Biochemist: The target is a bacterial YlxR domain-containing protein: MRIQEVVLIVKTKKVPQRSCVGCGLKTDKKSLVRIVKTPNGEIILDRTGKQPGRGVYICSKGECLTAAIKKKAIERALSCKISDDILVELNCAINDKNDQ

The starting nanobody is: QLQLVESGGGLVQAGGSLRLSCTASGFTRYMGWFRQGPGKEREFVASIARSDRDTYYADSVKGRFTISRDNAKNTLYLQMNSLKSEDTAVYYCAARKTIALKPPKEESDFPYWGKGTRVTVSS

The two are predicted to dock like this:
């Protein structure tokens, strides 16, 4: 048995992975934007990974947010109702360099 | 420490117009105007999201007041037309940095406040 073939078969995962709720892509969580519902009922973009609360991940591209909104994936994942006004603001925030 | 500074208050005759401004020292997600008339509780006037596509108004000012913002200047505006004596109040700028589950329309929705600017509408 060739040693290189054994090494190629073995997969190792050292970085937590998450799925984009828009397109389903499973990738390194640091490559995704986290949307968090805080204990206070606020929706924030968690760029640090340290915000407490239930979170969902999405690619930073507009297609993924559009898909997630259309199928209500954010509302299902966070167990809440989000008005269309708040969804528009989420889209704005994902694309805003100056957002916290 | 986000700071908010209002300006543009003054004395104006009923039926007249006035434009208020509020400059923020940093990023805001939502901004709004509240007012407190003589002997009254402070009440919601209008608010606006950073996208400026979502605006909200108290029923008493709909059609007369227009809220707007200029994100490049960190500045909020309130254009007040067809002013009435009931509009006499101290007007406060308020701000919030985060998105809420519903549009912010209550004092408790806004952590940051200015010191206010006085508007007097004479009959």
């Amino acid at each position: 048995m060739r040693i290189q073939e054994v090494v190629l078969i073995v997969k190792t995962k050292k970085v937590p992975q998450r799925s984009c709720v828009g397109c389903g892509l499973k990738t390194d969580k640091k490559s995704l934007v986290r949307i968090v519902k805080t204990p206070n009922g606020e929706i924030i973009l968690d760029r640090t990974g340290k915000q407490p609360g239930r979170g969902v991940y999405i690619c930073s591209k507009g297609e993924c947010l559009t898909a997630a909104i259309k199928k209500k994936a954010i509302e299902r994942a966070l167990s809440c109702k989000i008005s269309d006004d708040i969804l528009v603001e989420l889209n704005c925030a994902i694309n805003d360099k100056n957002d916290q | 420490q986000l700071q908010l500074v209002e300006s543009g208050g003054g004395l104006v005759q009923a039926g007249g117009s006035l434009r208020l401004s509020c400059t923020a020292s940093g990023f805001t997600r939502y901004m709004g105007w509240f007012r407190q008339g003589p002997g009254k509780e402070r009440e919601f006037v209008a608010s606006i999201a950073r996208s400026d596509r979502d605006t909200y108004y108290a029923d008493s000012v709909k059609g007369r007041f227009t809220i707007s913002r200029d994100n490049a200047k960190n500045t909020l505006y309130l254009q007040m037309n067809s002013l009435k004596s009931e509009d006499t109040a101290v007007y406060y700028c308020a701000a919030r940095k985060t998105i809420a589950l519903k549009p912010p329309k209550e004092e408790s929705d806004f952590p940051y406040w200015g010191k206010g600017t006085r508007v007097t509408v004479s009959s």

Structural biologist: Every structure and effect here is computed, from a model's assessment of the predicted interface, and none is measured.

Biochemist: Is K97R+I99L in the nanobody something I'd regret ordering?

Structural biologist: Probably; predicted binding gets far worse. Binder K97 has no stable contact, but I99 makes a backbone hydrogen bond with target I43 and nestles against I43, I86, E89 and L90. The mutant cannot be placed reliably, and I can't separate the two substitutions.

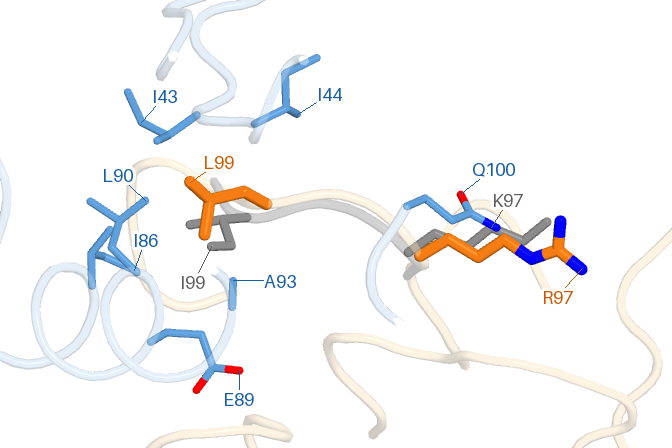
K97R+I99L is overlaid on the earlier pose near target I43, I86 and L90, with old side chains gray, new ones orange and target residues blue. Throughout, dashed lines are the polar contacts of just the one model drawn; a bond that most other predictions lack is treated as absent in the text.

Biochemist: Does binding survive A100P intact?

Structural biologist: No, it is predicted to weaken sharply. Binder A100 only grazes target I43 and I86, yet proline leaves no credible complex. It may distort the backbone beside binder I99.

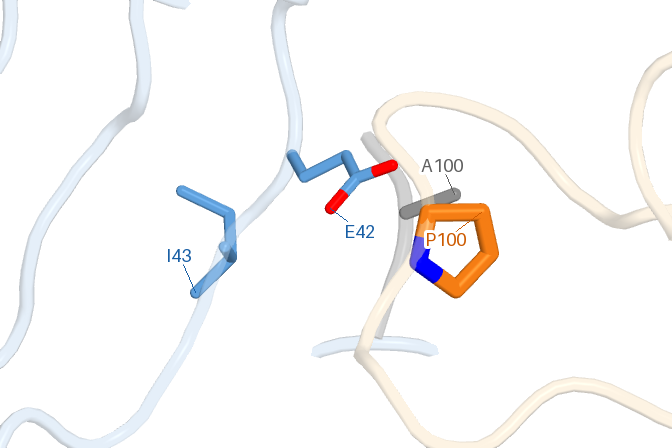
A100P is overlaid on the earlier pose beside target E42 and I43.

Biochemist: Is S51R+Y56N likely to strengthen binding?

Structural biologist: No, the model has it much weaker. Binder S51 hydrogen-bonds to target E89, and binder Y56 to target D85. The mutant has no dependable placement, perhaps through crowding by arginine or the shorter reach of asparagine.

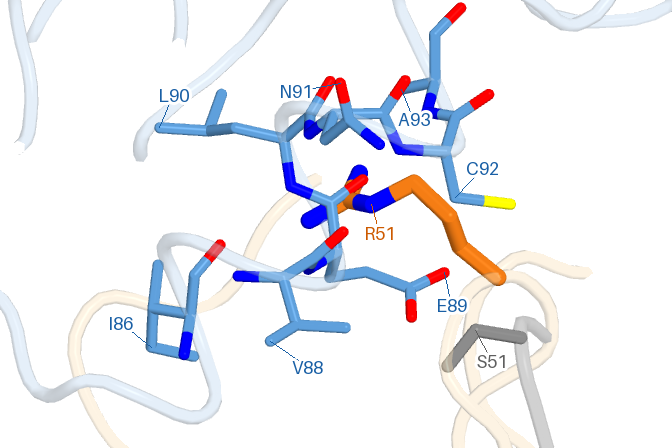
S51R is overlaid on the earlier pose near target E89 and C92.

Biochemist: Would I regret ordering Y30F+I99L?

Structural biologist: Probably; computed binding falls steeply. Binder Y30 brushes target I86 and E89, which binder I99 also contacts. Removing the hydroxyl and moving the aliphatic branch leaves the docking uncertain, and either could be responsible.

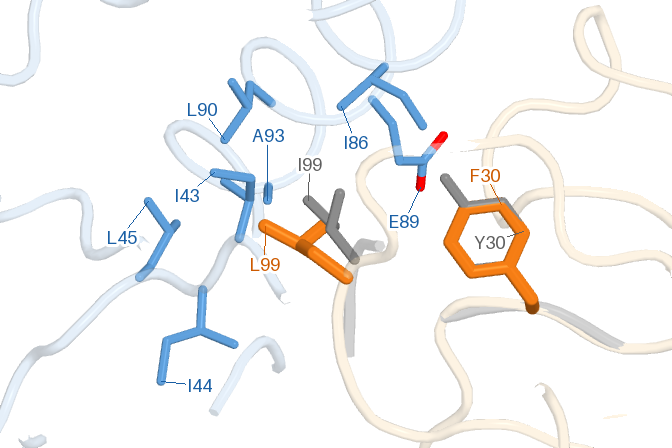
Y30F+I99L is overlaid on the earlier pose near target I43, I86 and E89.

Biochemist: Does binding hold up with Y30L?

Structural biologist: Yes, it is predicted to be about unchanged. Leucine gives up tyrosine's faint contacts, and binder R29, I99 and L101 lose some packing. The ring seems dispensable, but the starting design remains the running best.

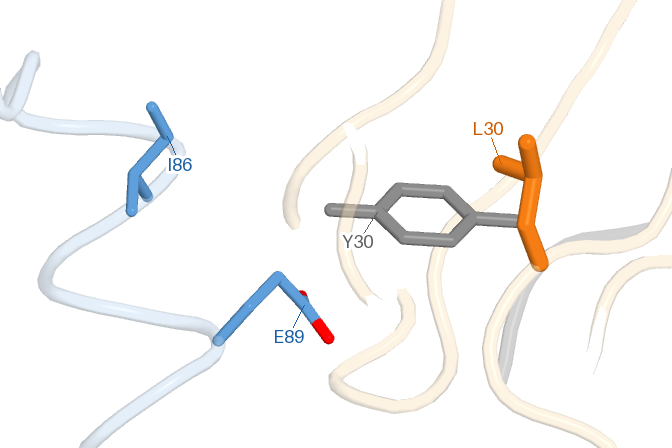
Y30L is shown with target I86 and E89.

Biochemist: Is D54I likely to tighten binding?

Structural biologist: Yes, predicted binding improves. Binder D54 holds a negative charge close to the target's acidic D85 and E89. Isoleucine rests against target D85 and V88, probably relieving repulsion while adding hydrophobic contact. This becomes the running best.

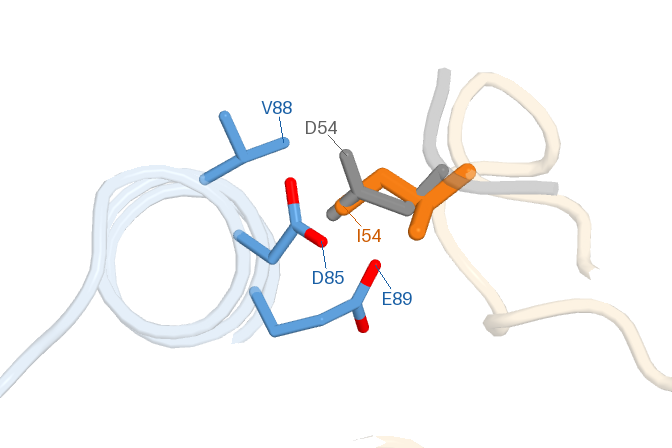
D54I is shown with target D85, V88 and E89.

Biochemist: Is R53G an order I'd regret?

Structural biologist: Probably; modelled binding is far worse. Binder R53 merely skims target V88, so its contacts don't explain why the mutant lacks a convincing complex.

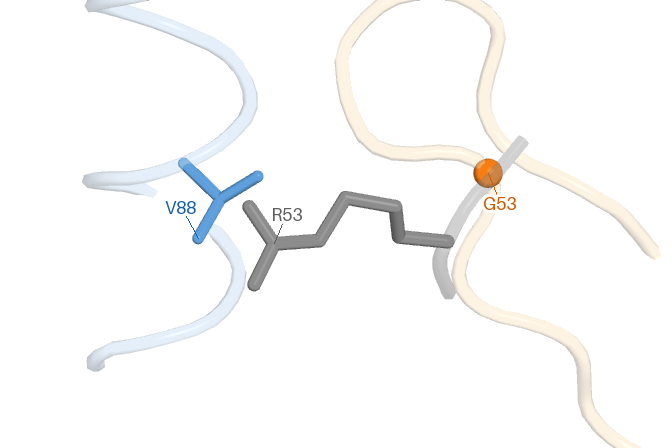
R53G is overlaid on the earlier pose beside target V88.

Biochemist: Does binding come through R29E intact?

Structural biologist: No, a large loss is predicted. Binder R29 forms salt bridges with target E89 and D99 and touches A93. Glutamate would presumably repel those acids, and no reliable arrangement emerges.

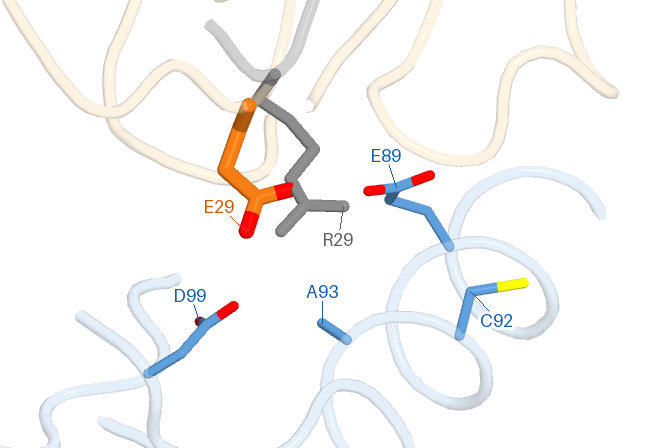
R29E is shown with target E89, A93 and D99.

Biochemist: Should R50Y+I54R strengthen binding?

Structural biologist: No, it is expected to weaken it. Binder R54 gains a salt bridge with target D85 but drops the contact with V88, while binder Y50 forfeits the bridge to target D96. Binder D52 also comes close to target E89, like charge to like. The new bridge apparently cannot cover those costs.

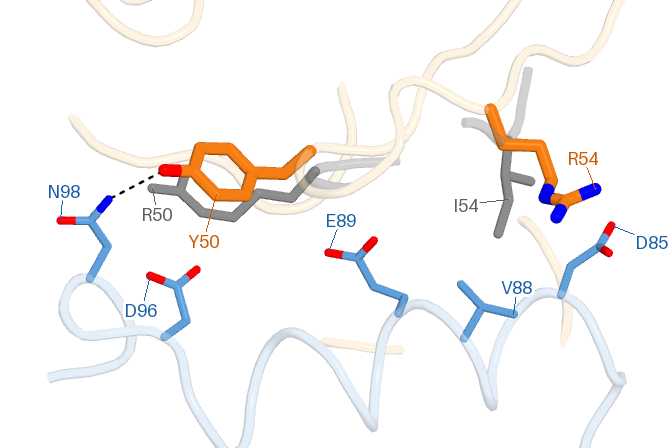
R50Y+I54R is shown with target D85, V88 and D96.

Biochemist: Would I be sorry I ordered D52S+R53G?

Structural biologist: No, it improves predicted binding and becomes the running best. Binder D52 has no stable contact, whereas serine hydrogen-bonds to target E89 and lies against V88. Binder G53 hardly reaches the target, and binder R50 loses its salt bridge. Since R53G alone fares so badly, D52S makes the difference, plausibly by offering an acidic surface a hydroxyl in place of another acid.

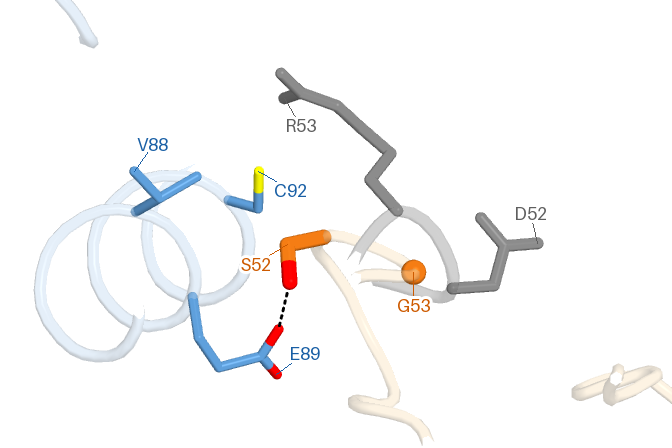
D52S+R53G is shown near target V88, E89 and C92, with the old binder overlaid on the new pose.

Biochemist: Does binding survive T98V+L101I?

Structural biologist: Yes, essentially intact in the model. Binder V98 loses threonine's hydrogen bond to target E42 but still sits against E42 and I44. Binder I101 trades target C80 for I82, keeping the I43 contact and a backbone hydrogen bond with S83. Similar shapes seem sufficient, though neither substitution is carried forward.

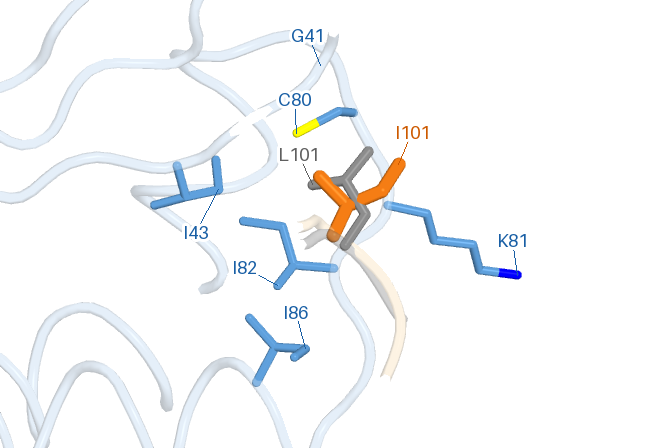
L101I is shown with target I43, C80 and I82.

Biochemist: Is I54P+L101R likely to help binding?

Structural biologist: No, the prediction is far weaker. Binder I54 leans on target D85 and V88, and binder L101 on target I43 and C80. The mutant has no trustworthy placement. Proline might bend its loop, or arginine might put a charge on a hydrophobic patch.

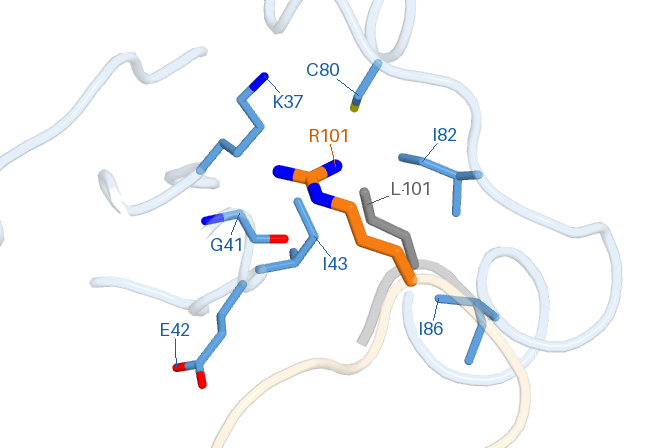
L101R is overlaid on the earlier pose near target I43, C80 and I82.

Biochemist: Would I regret Y30I+I99L, binding-wise?

Structural biologist: No, computed binding improves, making this the running best. Binder I30 gives up tyrosine's contact with target I86. Binder L99 keeps the backbone bond to target I43 and the packing against I43, I86 and L90, and adds E89, which isoleucine no longer contacts in this background. I99L also appears in two much poorer mutants, so its partner substitution or the background seems to matter.

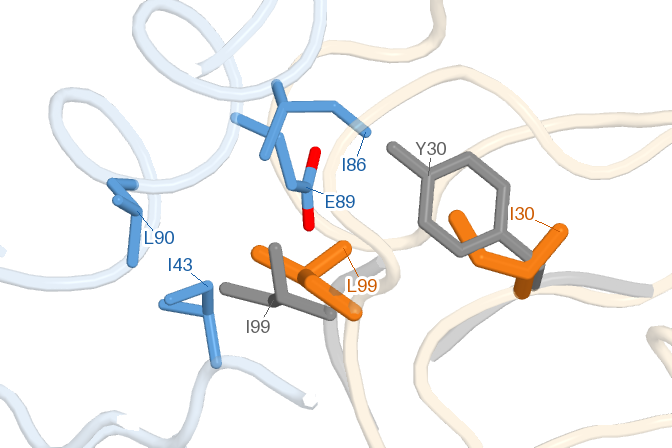
Y30I+I99L is shown with target I43, I86, E89 and L90.

Biochemist: Does binding stay intact with R29K+R50M?

Structural biologist: No, it weakens in the prediction. Binder K29 keeps the salt bridge to target D99 but loses the one to E89, while binder position 50 makes only glancing contact either way. Arginine's broader charged group may span both acids better, though R50M could contribute.

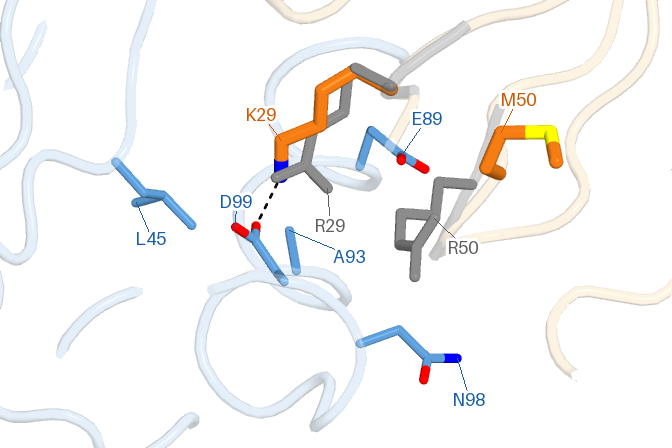
R29K+R50M is shown with target E89, N98 and D99.

Biochemist: Is L101V likely to strengthen binding?

Structural biologist: No, it is predicted to be neutral. Valine exchanges target I43 for I82 and retains C80 and the backbone bond with S83. Binder R96 loses its salt bridge to target E42 at no evident net cost. The running best keeps leucine.

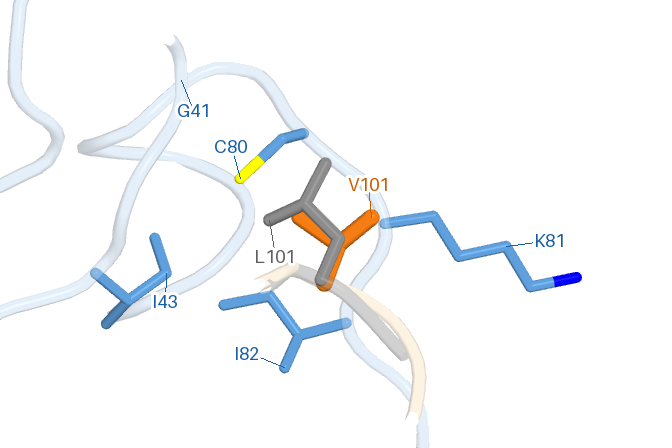
L101V is shown with target I43, C80 and I82.

Biochemist: Is G53A something I'd regret ordering?

Structural biologist: Probably; predicted binding gets much worse. Glycine grazes target E89, and alanine target C92. Elsewhere, binder R29, S51 and S52 lose packing against target E89, A93 and V88 respectively. With S52 present, the loop may need a conformation that favors glycine.

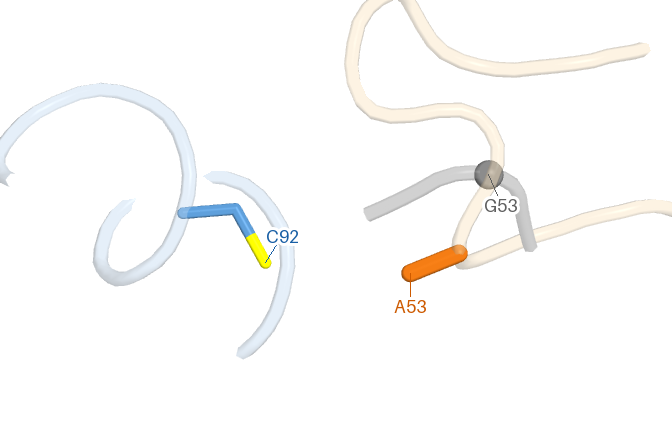
G53A is shown beside target C92.

Biochemist: Which design ranks highest overall?

Structural biologist: The one carrying Y30I+D52S+R53G+D54I+I99L, with a confidently modelled interface and far better predicted binding than the start: QLQLVESGGGLVQAGGSLRLSCTASGFTRIMGWFRQGPGKEREFVASIARSSGITYYADSVKGRFTISRDNAKNTLYLQMNSLKSEDTAVYYCAARKTLALKPPKEESDFPYWGKGTRVTVSS

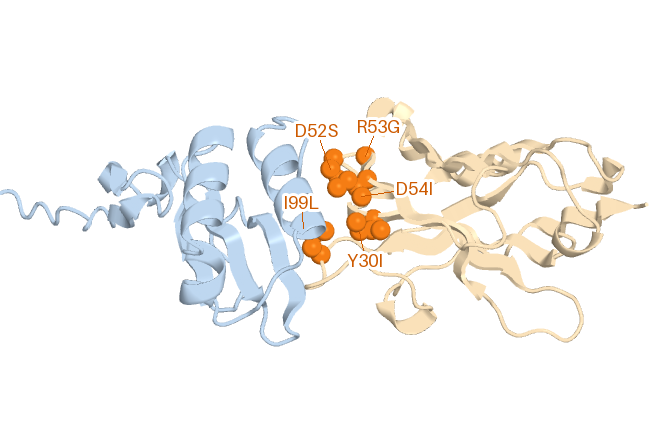
The final complex shows the target in pale blue and the binder in pale orange, with side chains that differ from the start as orange spheres.

Biochemist: What does this target want from a binder?

Structural biologist: Along the target's acidic helix, the predictions favor arginine at binder position 29, bridging target E89 and the loop residue D99. They also favor serines at binder 51 and 52, hydrogen-bonding to target E89, and a hydrophobic isoleucine at binder 54 against target V88. Glycine suits binder 53 when S52 accompanies it, and binder Y56 supplies a hydrogen bond to target D85.

Around target I43, they favor aliphatic side chains at binder 99 and 101, whose backbones pair with target I43 and S83. In the binder, L99 does well alongside I30, while 101 accepts leucine, isoleucine or valine, and 98 threonine or valine.

They disfavor acids at binder 29, 52 and 54, proline at 100, and alanine at 53. The binder substitutions R29K, S51R, I54P and L101R also warrant caution, though each appears only as half of a pair.